A phenylalanine on a target strand meets the framework of our nanobody, while the binder's loops reach across the neighboring strands and turns. The target is a tail protein from a viral metagenome, possibly just one domain of it.

Here is the target: MASPTFSKAGVTTLTFSDGESFPITRTDSKRQLRGIAMGGSIKILTLSSNQEQYIDLIFNQLTSTDITNIKAFLDDANINWSANTFTYTDSESNTFTVRFWNDALIYNRIFLNLYAVSIRLRVET

And here is the starting nanobody: QVQLVESGGGSVQAGGSLRLSCAASGQISSNYLMGWFRQAPGKEREGVAALVLSNLRTYYADSVKGRFTVSLDNAKNTVYLQMNSLKPEDTALYYCAAIEVLFDEDLDITIYYYWGQGTQVTVSA

In silico complex, binder last:
């Protein structure tokens, strides 16, 4: 199995040598508001006609160097966190055009130089 | 629920060896880490070595690398810590821990530590 990566031309490739931890989740959703109108009928406002697809990556074996490298990738001007797309390549060599979609990068220390991180990616089509 | 019982502690002169055992009972899945921690009098508990159950990778504190080896006997559901070239500064109460990393539906991370009662290791000069 290949190591998963985040990549973009002109940006140092981020490689996850230990792979993703299971499970990997892809989620479809539609943004809507729900309300009740006068007379009791239900009103649905669709905020976007597009389905939003997410890939959720779970890691529990990242080192402090991995955390530094994730921050460096996100801080690159050609990525700038959620501002620009990049390529996610999974451990089975499938590729996706994605954006980083967490509100913040949060990492929890499990043991000496071992961190747990979750990363949500929004898939762009 | 996980229950852990340590054994194998004792007194030894510097340069000697000891092998600690941690017998696990209850439900342990591949998403756990099994770790050894130690606490000397007046000091905070510190990580010593860990083994990731899903891929059998091992991690060590710098102070014990090359001297200590963590291993797993799947048949006995037991984790060992082989301690060689012991030094007086290795004197401590040694704890086995099972470390469970959970991700919820919102990708929030919770880490649970399940501790044994500890086994004393004393290394005399």
């Amino acid at each position: 199995m290949a190591s998963p990566t985040f990549s973009k031309a002109g940006v140092t490739t981020l490689t996850f040598s230990d792979g993703e931890s299971f499970p990997i989740t892809r989620t479809d959703s539609k943004r809507q508001l729900r309300g009740i109108a006068m007379g009791g009928s239900i009103k649905i406002l669709t905020l976007s006609s597009n389905q939003e697809q997410y890939i959720d990556l779970i890691f529990n074996q990242l080192t402090s160097t991995d955390i530094t490298n994730i921050k460096a990738f996100l801080d690159d001007a050609n990525i700038n966190w959620s501002a620009n797309t990049f390529t996610y390549t999974d451990s089975e060599s499938n590729t996706f055009t994605v954006r980083f979609w967490n509100d913040a990068l949060i990492y929890n220390r499990i043991f000496l130089n071992l961190y747990a991180v979750s990363i949500r990616l929004r898939v762009e089509t | 629920q996980v229950q852990l019982v340590e054994s194998g502690g004792g007194s030894v002169q510097a340069g000697g060896s000891l092998r600690l055992s941690c017998a696990a009972s209850g439900q342990i899945s591949s998403n756990y880490l099994m770790g050894w921690f130690r606490q000397a009098p007046g000091k905070e508990r510190e990580g010593v070595a860990a083994l990731v159950l899903s891929n059998l990778r091992t991690y060590y504190a710098d102070s014990v690398k090359g001297r200590f080896t963590v291993s797993l006997d799947n048949a006995k559901n037991t984790v060992y810590l082989q301690m060689n070239s012991l030094k007086p500064e290795d004197t401590a109460l040694y704890y086995c821990a099972a470390i469970e990393v959970l991700f919820d539906e919102d990708l929030d991370i919770t880490i649970y530590y399940y501790w044994g009662q500890g086994t004393q290791v004393t290394v005399s000069a």

Every structure and outcome we discuss comes from computer prediction, with no assay behind it. Residues are numbered sequentially along each chain, not by an antibody scheme. Mutations are always in the binder, and each candidate is compared with the working design, the best so far.

## Candidate 1

I109P ranks far worse. In CDR3, the binder's I109 rests against target N108, A116 and V117; with proline, no reliable pose emerges. Proline restricts the backbone and removes its NH, which may be incompatible with lying along these strands.

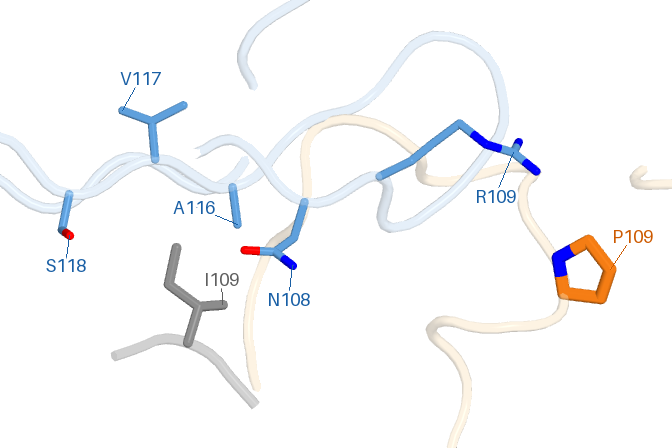
I109P, laid onto the earlier pose near target N108, A116 and V117, with the old side chain gray, the new one orange and target residues blue. In every panel, a dashed line is a polar contact in that particular model; the text counts only contacts that most of the models share.

## Candidate 2

Y59F leaves the ranking essentially unchanged. This CDR2 ring keeps its contact with target L114 and adds target F111, so the hydroxyl seems dispensable here. We keep the tyrosine.

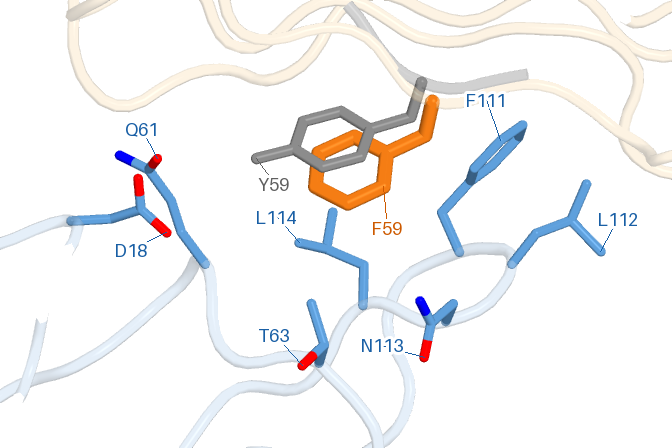
Y59F near target F111 and L114.

## Candidate 3

F103L is computed to be roughly neutral. Leucine in this CDR3 position reaches target I58 and S118 just as phenylalanine does, suggesting that hydrophobic bulk can serve without an aromatic ring. The starting design stays.

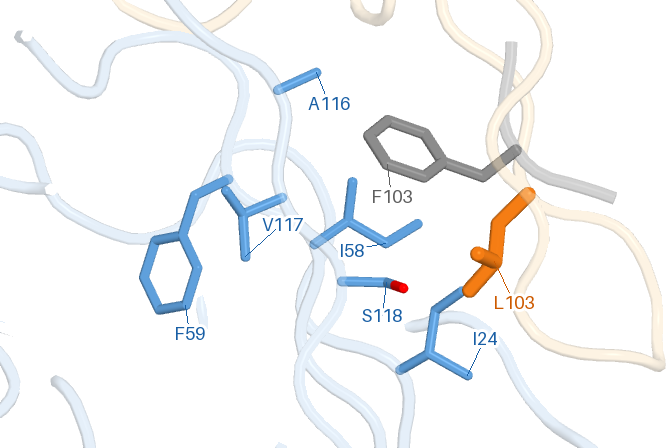
F103L beside target I58 and S118.

## Candidate 4

V52F/N55D is predicted to stabilize the complex. In CDR2, valine touches only target Q61, whereas phenylalanine also covers target N60. Aspartate preserves asparagine's hydrogen bond to Q61, and binder Y59 adds another. Broader coverage of this loop may help, though this candidate cannot separate the mutations. Both enter the working design.

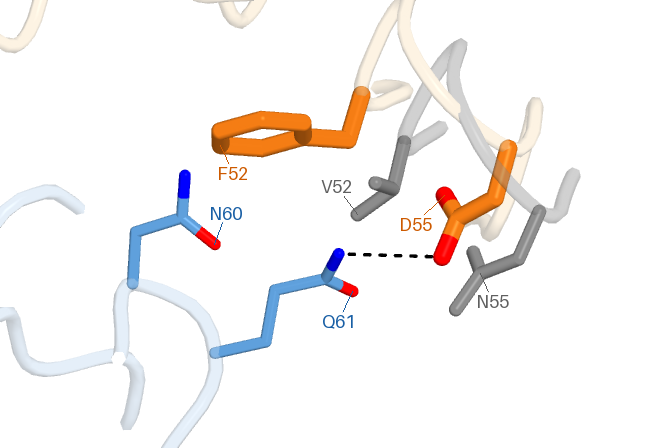
V52F/N55D with target N60 and Q61.

## Candidate 5

L33P is computed to be unfavorable, and we set it aside. In the working design, this CDR1 leucine lies against target F111 and L114. Proline only grazes target I110 and L114, and binder Y59 loses its bond to target Q61. Poorer hydrophobic contact or a constrained backbone could be responsible.

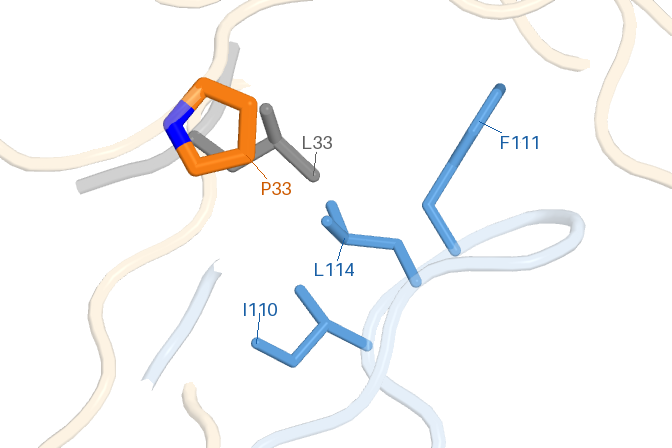
L33P near target I110, F111 and L114.

## Candidate 6

A50L/Y59R ranks worse and is dropped. Leucine, like alanine, touches target F111 from CDR2. Arginine bonds to the backbone of target N113 but gives up tyrosine's bond to target Q61 and its contacts with F111 and L114. Binder L33 and F52 lose contacts too. Crowding or the missing ring might explain the result.

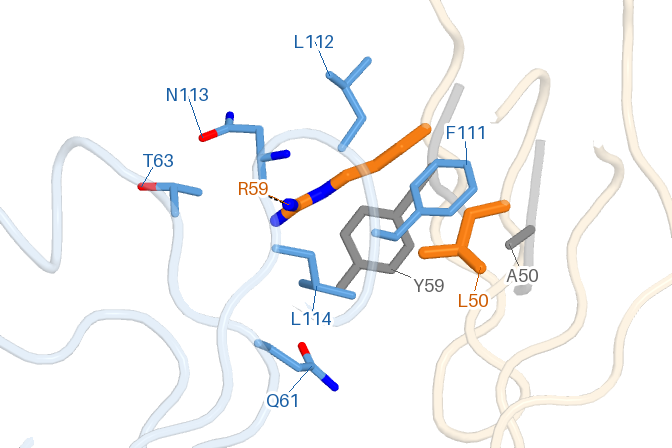
A50L/Y59R near target Q61, F111, N113 and L114.

## Candidate 7

A50Y is predicted to diminish binding sharply. Tyrosine reaches target L114 as well as F111, but binder L33 loses L114, and binder D55 and Y59 both lose their bonds to target Q61. A large side chain here probably displaces its neighbors, so alanine stays.

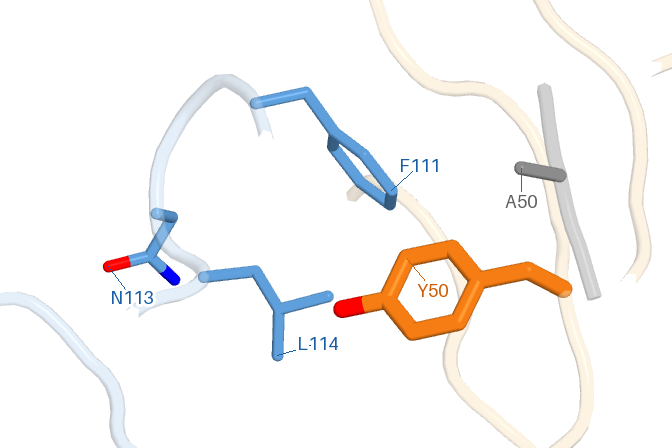
A50Y with target F111 and L114.

## Candidate 8

R57K makes little difference to the ranking. The CDR2 arginine forms a salt bridge with target D18 and a hydrogen bond to target Q61, while lysine only brushes them. These links apparently contribute little, though we retain arginine.

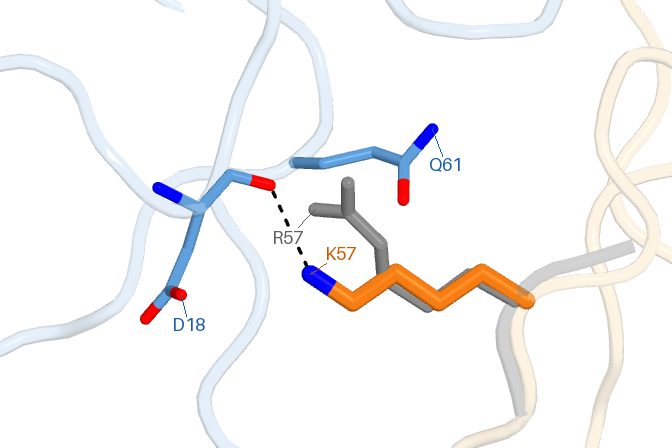
R57K near target D18 and Q61, with the old binder laid onto the new pose.

## Candidate 9

Y112N ranks better and joins the working design. Neither side chain at this CDR3 position makes lasting contact with the target. Elsewhere, binder Y59 settles against target Q61 and binder L33 loses target L114. The contacts do not explain the gain.

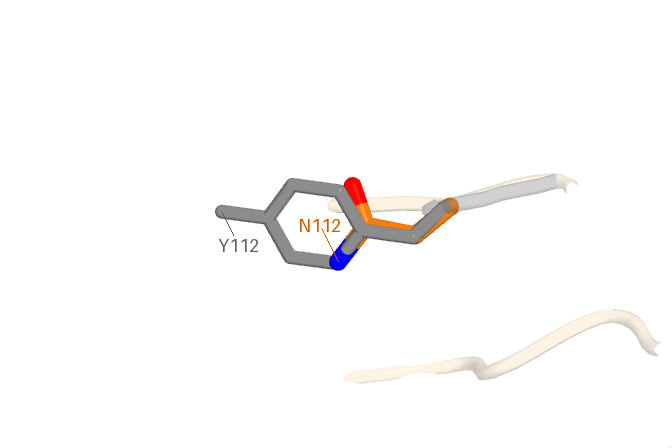
Y112N, with no target residue close enough to draw.

## Candidate 10

F52V, a return to the original residue, is predicted to destabilize the complex. Valine keeps target Q61 but loses N60, while binder L33 and Y59 also shed contacts. Because D55 remains, this isolates the value of phenylalanine, presumably its greater reach. We keep F52.

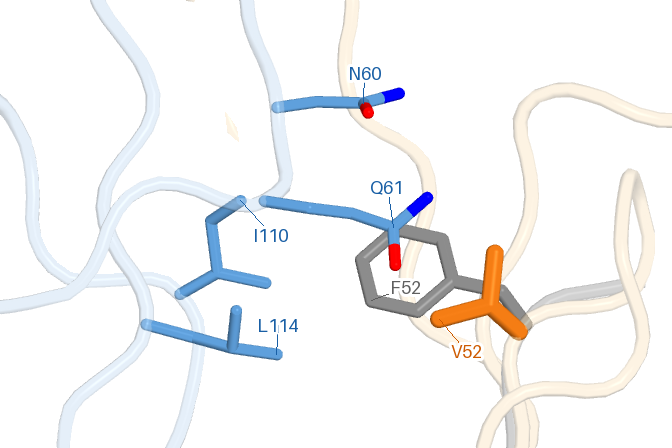
F52V beside target N60 and Q61.

## Candidate 11

L33V is predicted to boost binding, and we carry it forward. The CDR1 contact moves from target F111 to I110. Binder F52 now reaches I110 too, as binder I111 leaves it, and binder S54 gains a hydrogen bond to target N60. A compact hydrophobic residue may let CDR2 settle in without proline's backbone constraints.

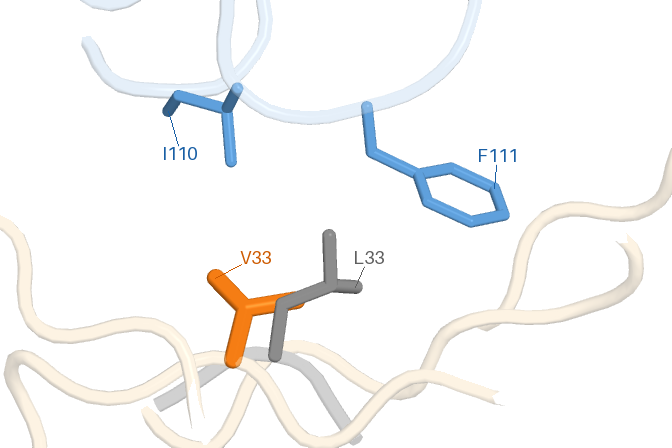
L33V with target I110 and F111.

## Candidate 12

With F103A/Y113L, the computed effect is unfavorable. Binder F103 now spans target F22, I58, A116 and S118, whereas alanine merely skims I58. Also in CDR3, leucine loses tyrosine's hydrogen bond to the backbone of target I110. Either loss could matter, and neither mutation is kept.

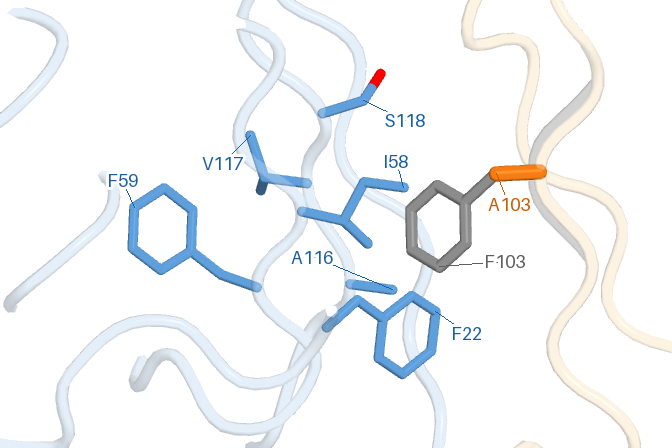
F103A near target F22, I58, A116 and S118.

## Candidate 13

D108E ranks about level with the working design, which stands. Both acidic side chains make only glancing contact with target I106, so this CDR3 position probably has little to gain from extra length.

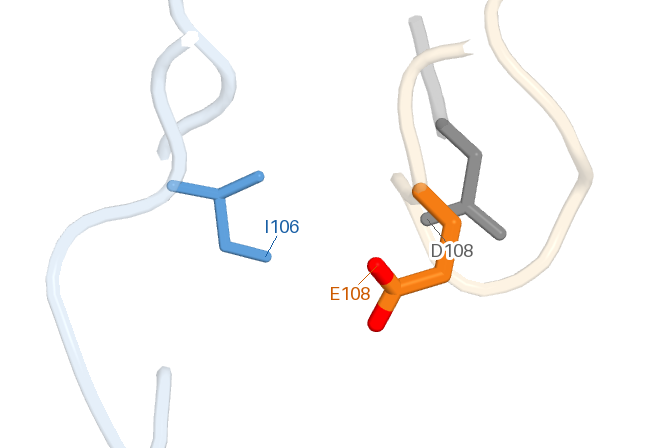
D108E beside target I106.

## Candidate 14

I109T ranks worse, so isoleucine remains. By now it contacts target I106, Y107, N108, A116 and V117, and threonine retains only N108. A shorter, more polar side chain seems ill suited to this largely hydrophobic patch.

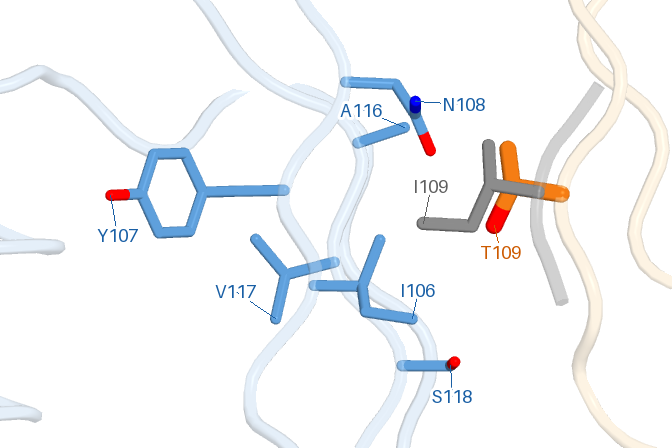
I109T among target I106, Y107, N108, A116 and V117.

## Candidate 15

F103G/I109V is computed to be strongly unfavorable and is discarded. Glycine keeps just a trace of phenylalanine's contact with target I58. Valine makes a backbone hydrogen bond to target N108 and touches S118, but loses isoleucine's broad footprint. Binder V33, S54 and E105 also lose interactions. Shrinking both CDR3 residues plausibly loosens the interface, though we cannot apportion the effect.

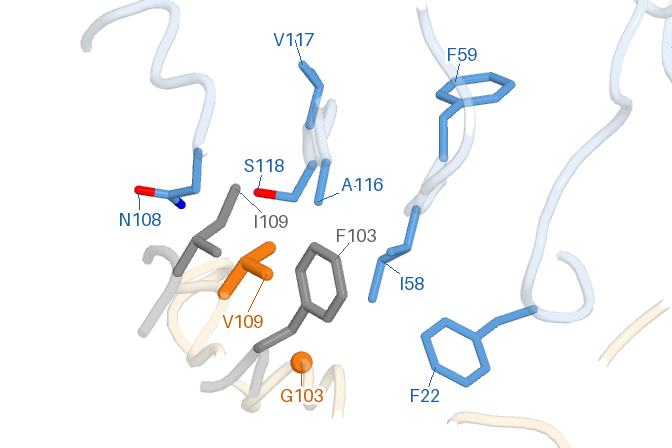
F103G/I109V near target F22, I58, N108 and S118.

## What this target wants

The best design overall is candidate 11, carrying L33V/V52F/N55D/Y112N. It ranks far better than the start, with moderate confidence in its predicted interface.

Its sequence is: QVQLVESGGGSVQAGGSLRLSCAASGQISSNYVMGWFRQAPGKEREGVAALFLSDLRTYYADSVKGRFTVSLDNAKNTVYLQMNSLKPEDTALYYCAAIEVLFDEDLDITINYYWGQGTQVTVSA

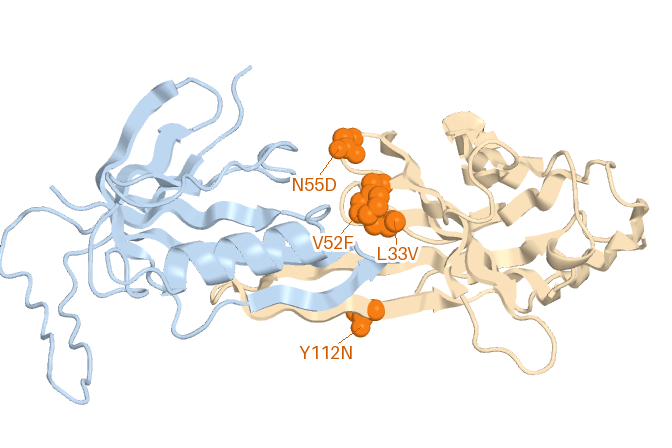
The final complex, with the target pale blue, the binder pale orange and side chains that differ from the start as orange spheres.

Along the target's strands, the predictions favor substantial hydrophobic side chains in CDR3: isoleucine at binder position 109, and phenylalanine or leucine at 103, facing target I58 and S118. Binder L107 and Y113 add hydrogen bonds involving the backbone, though neither is tested alone.

Around target I110 and F111, they favor compact residues, valine at binder position 33 and alanine at 50. Over target N60 and Q61, they favor phenylalanine at binder position 52, accompanied by hydrogen bonds from S54, D55 and Y59. Position 59 accepts either aromatic residue tried, positions 57 and 108 tolerate swaps that keep their charge, and asparagine at 112 is preferred for reasons that remain unclear.

The predictions argue against proline at binder positions 33 or 109, bulk at 50, and trimming the side chains at 52 or 109. Very small residues at 103 are also suspect, although we see them only alongside other mutations.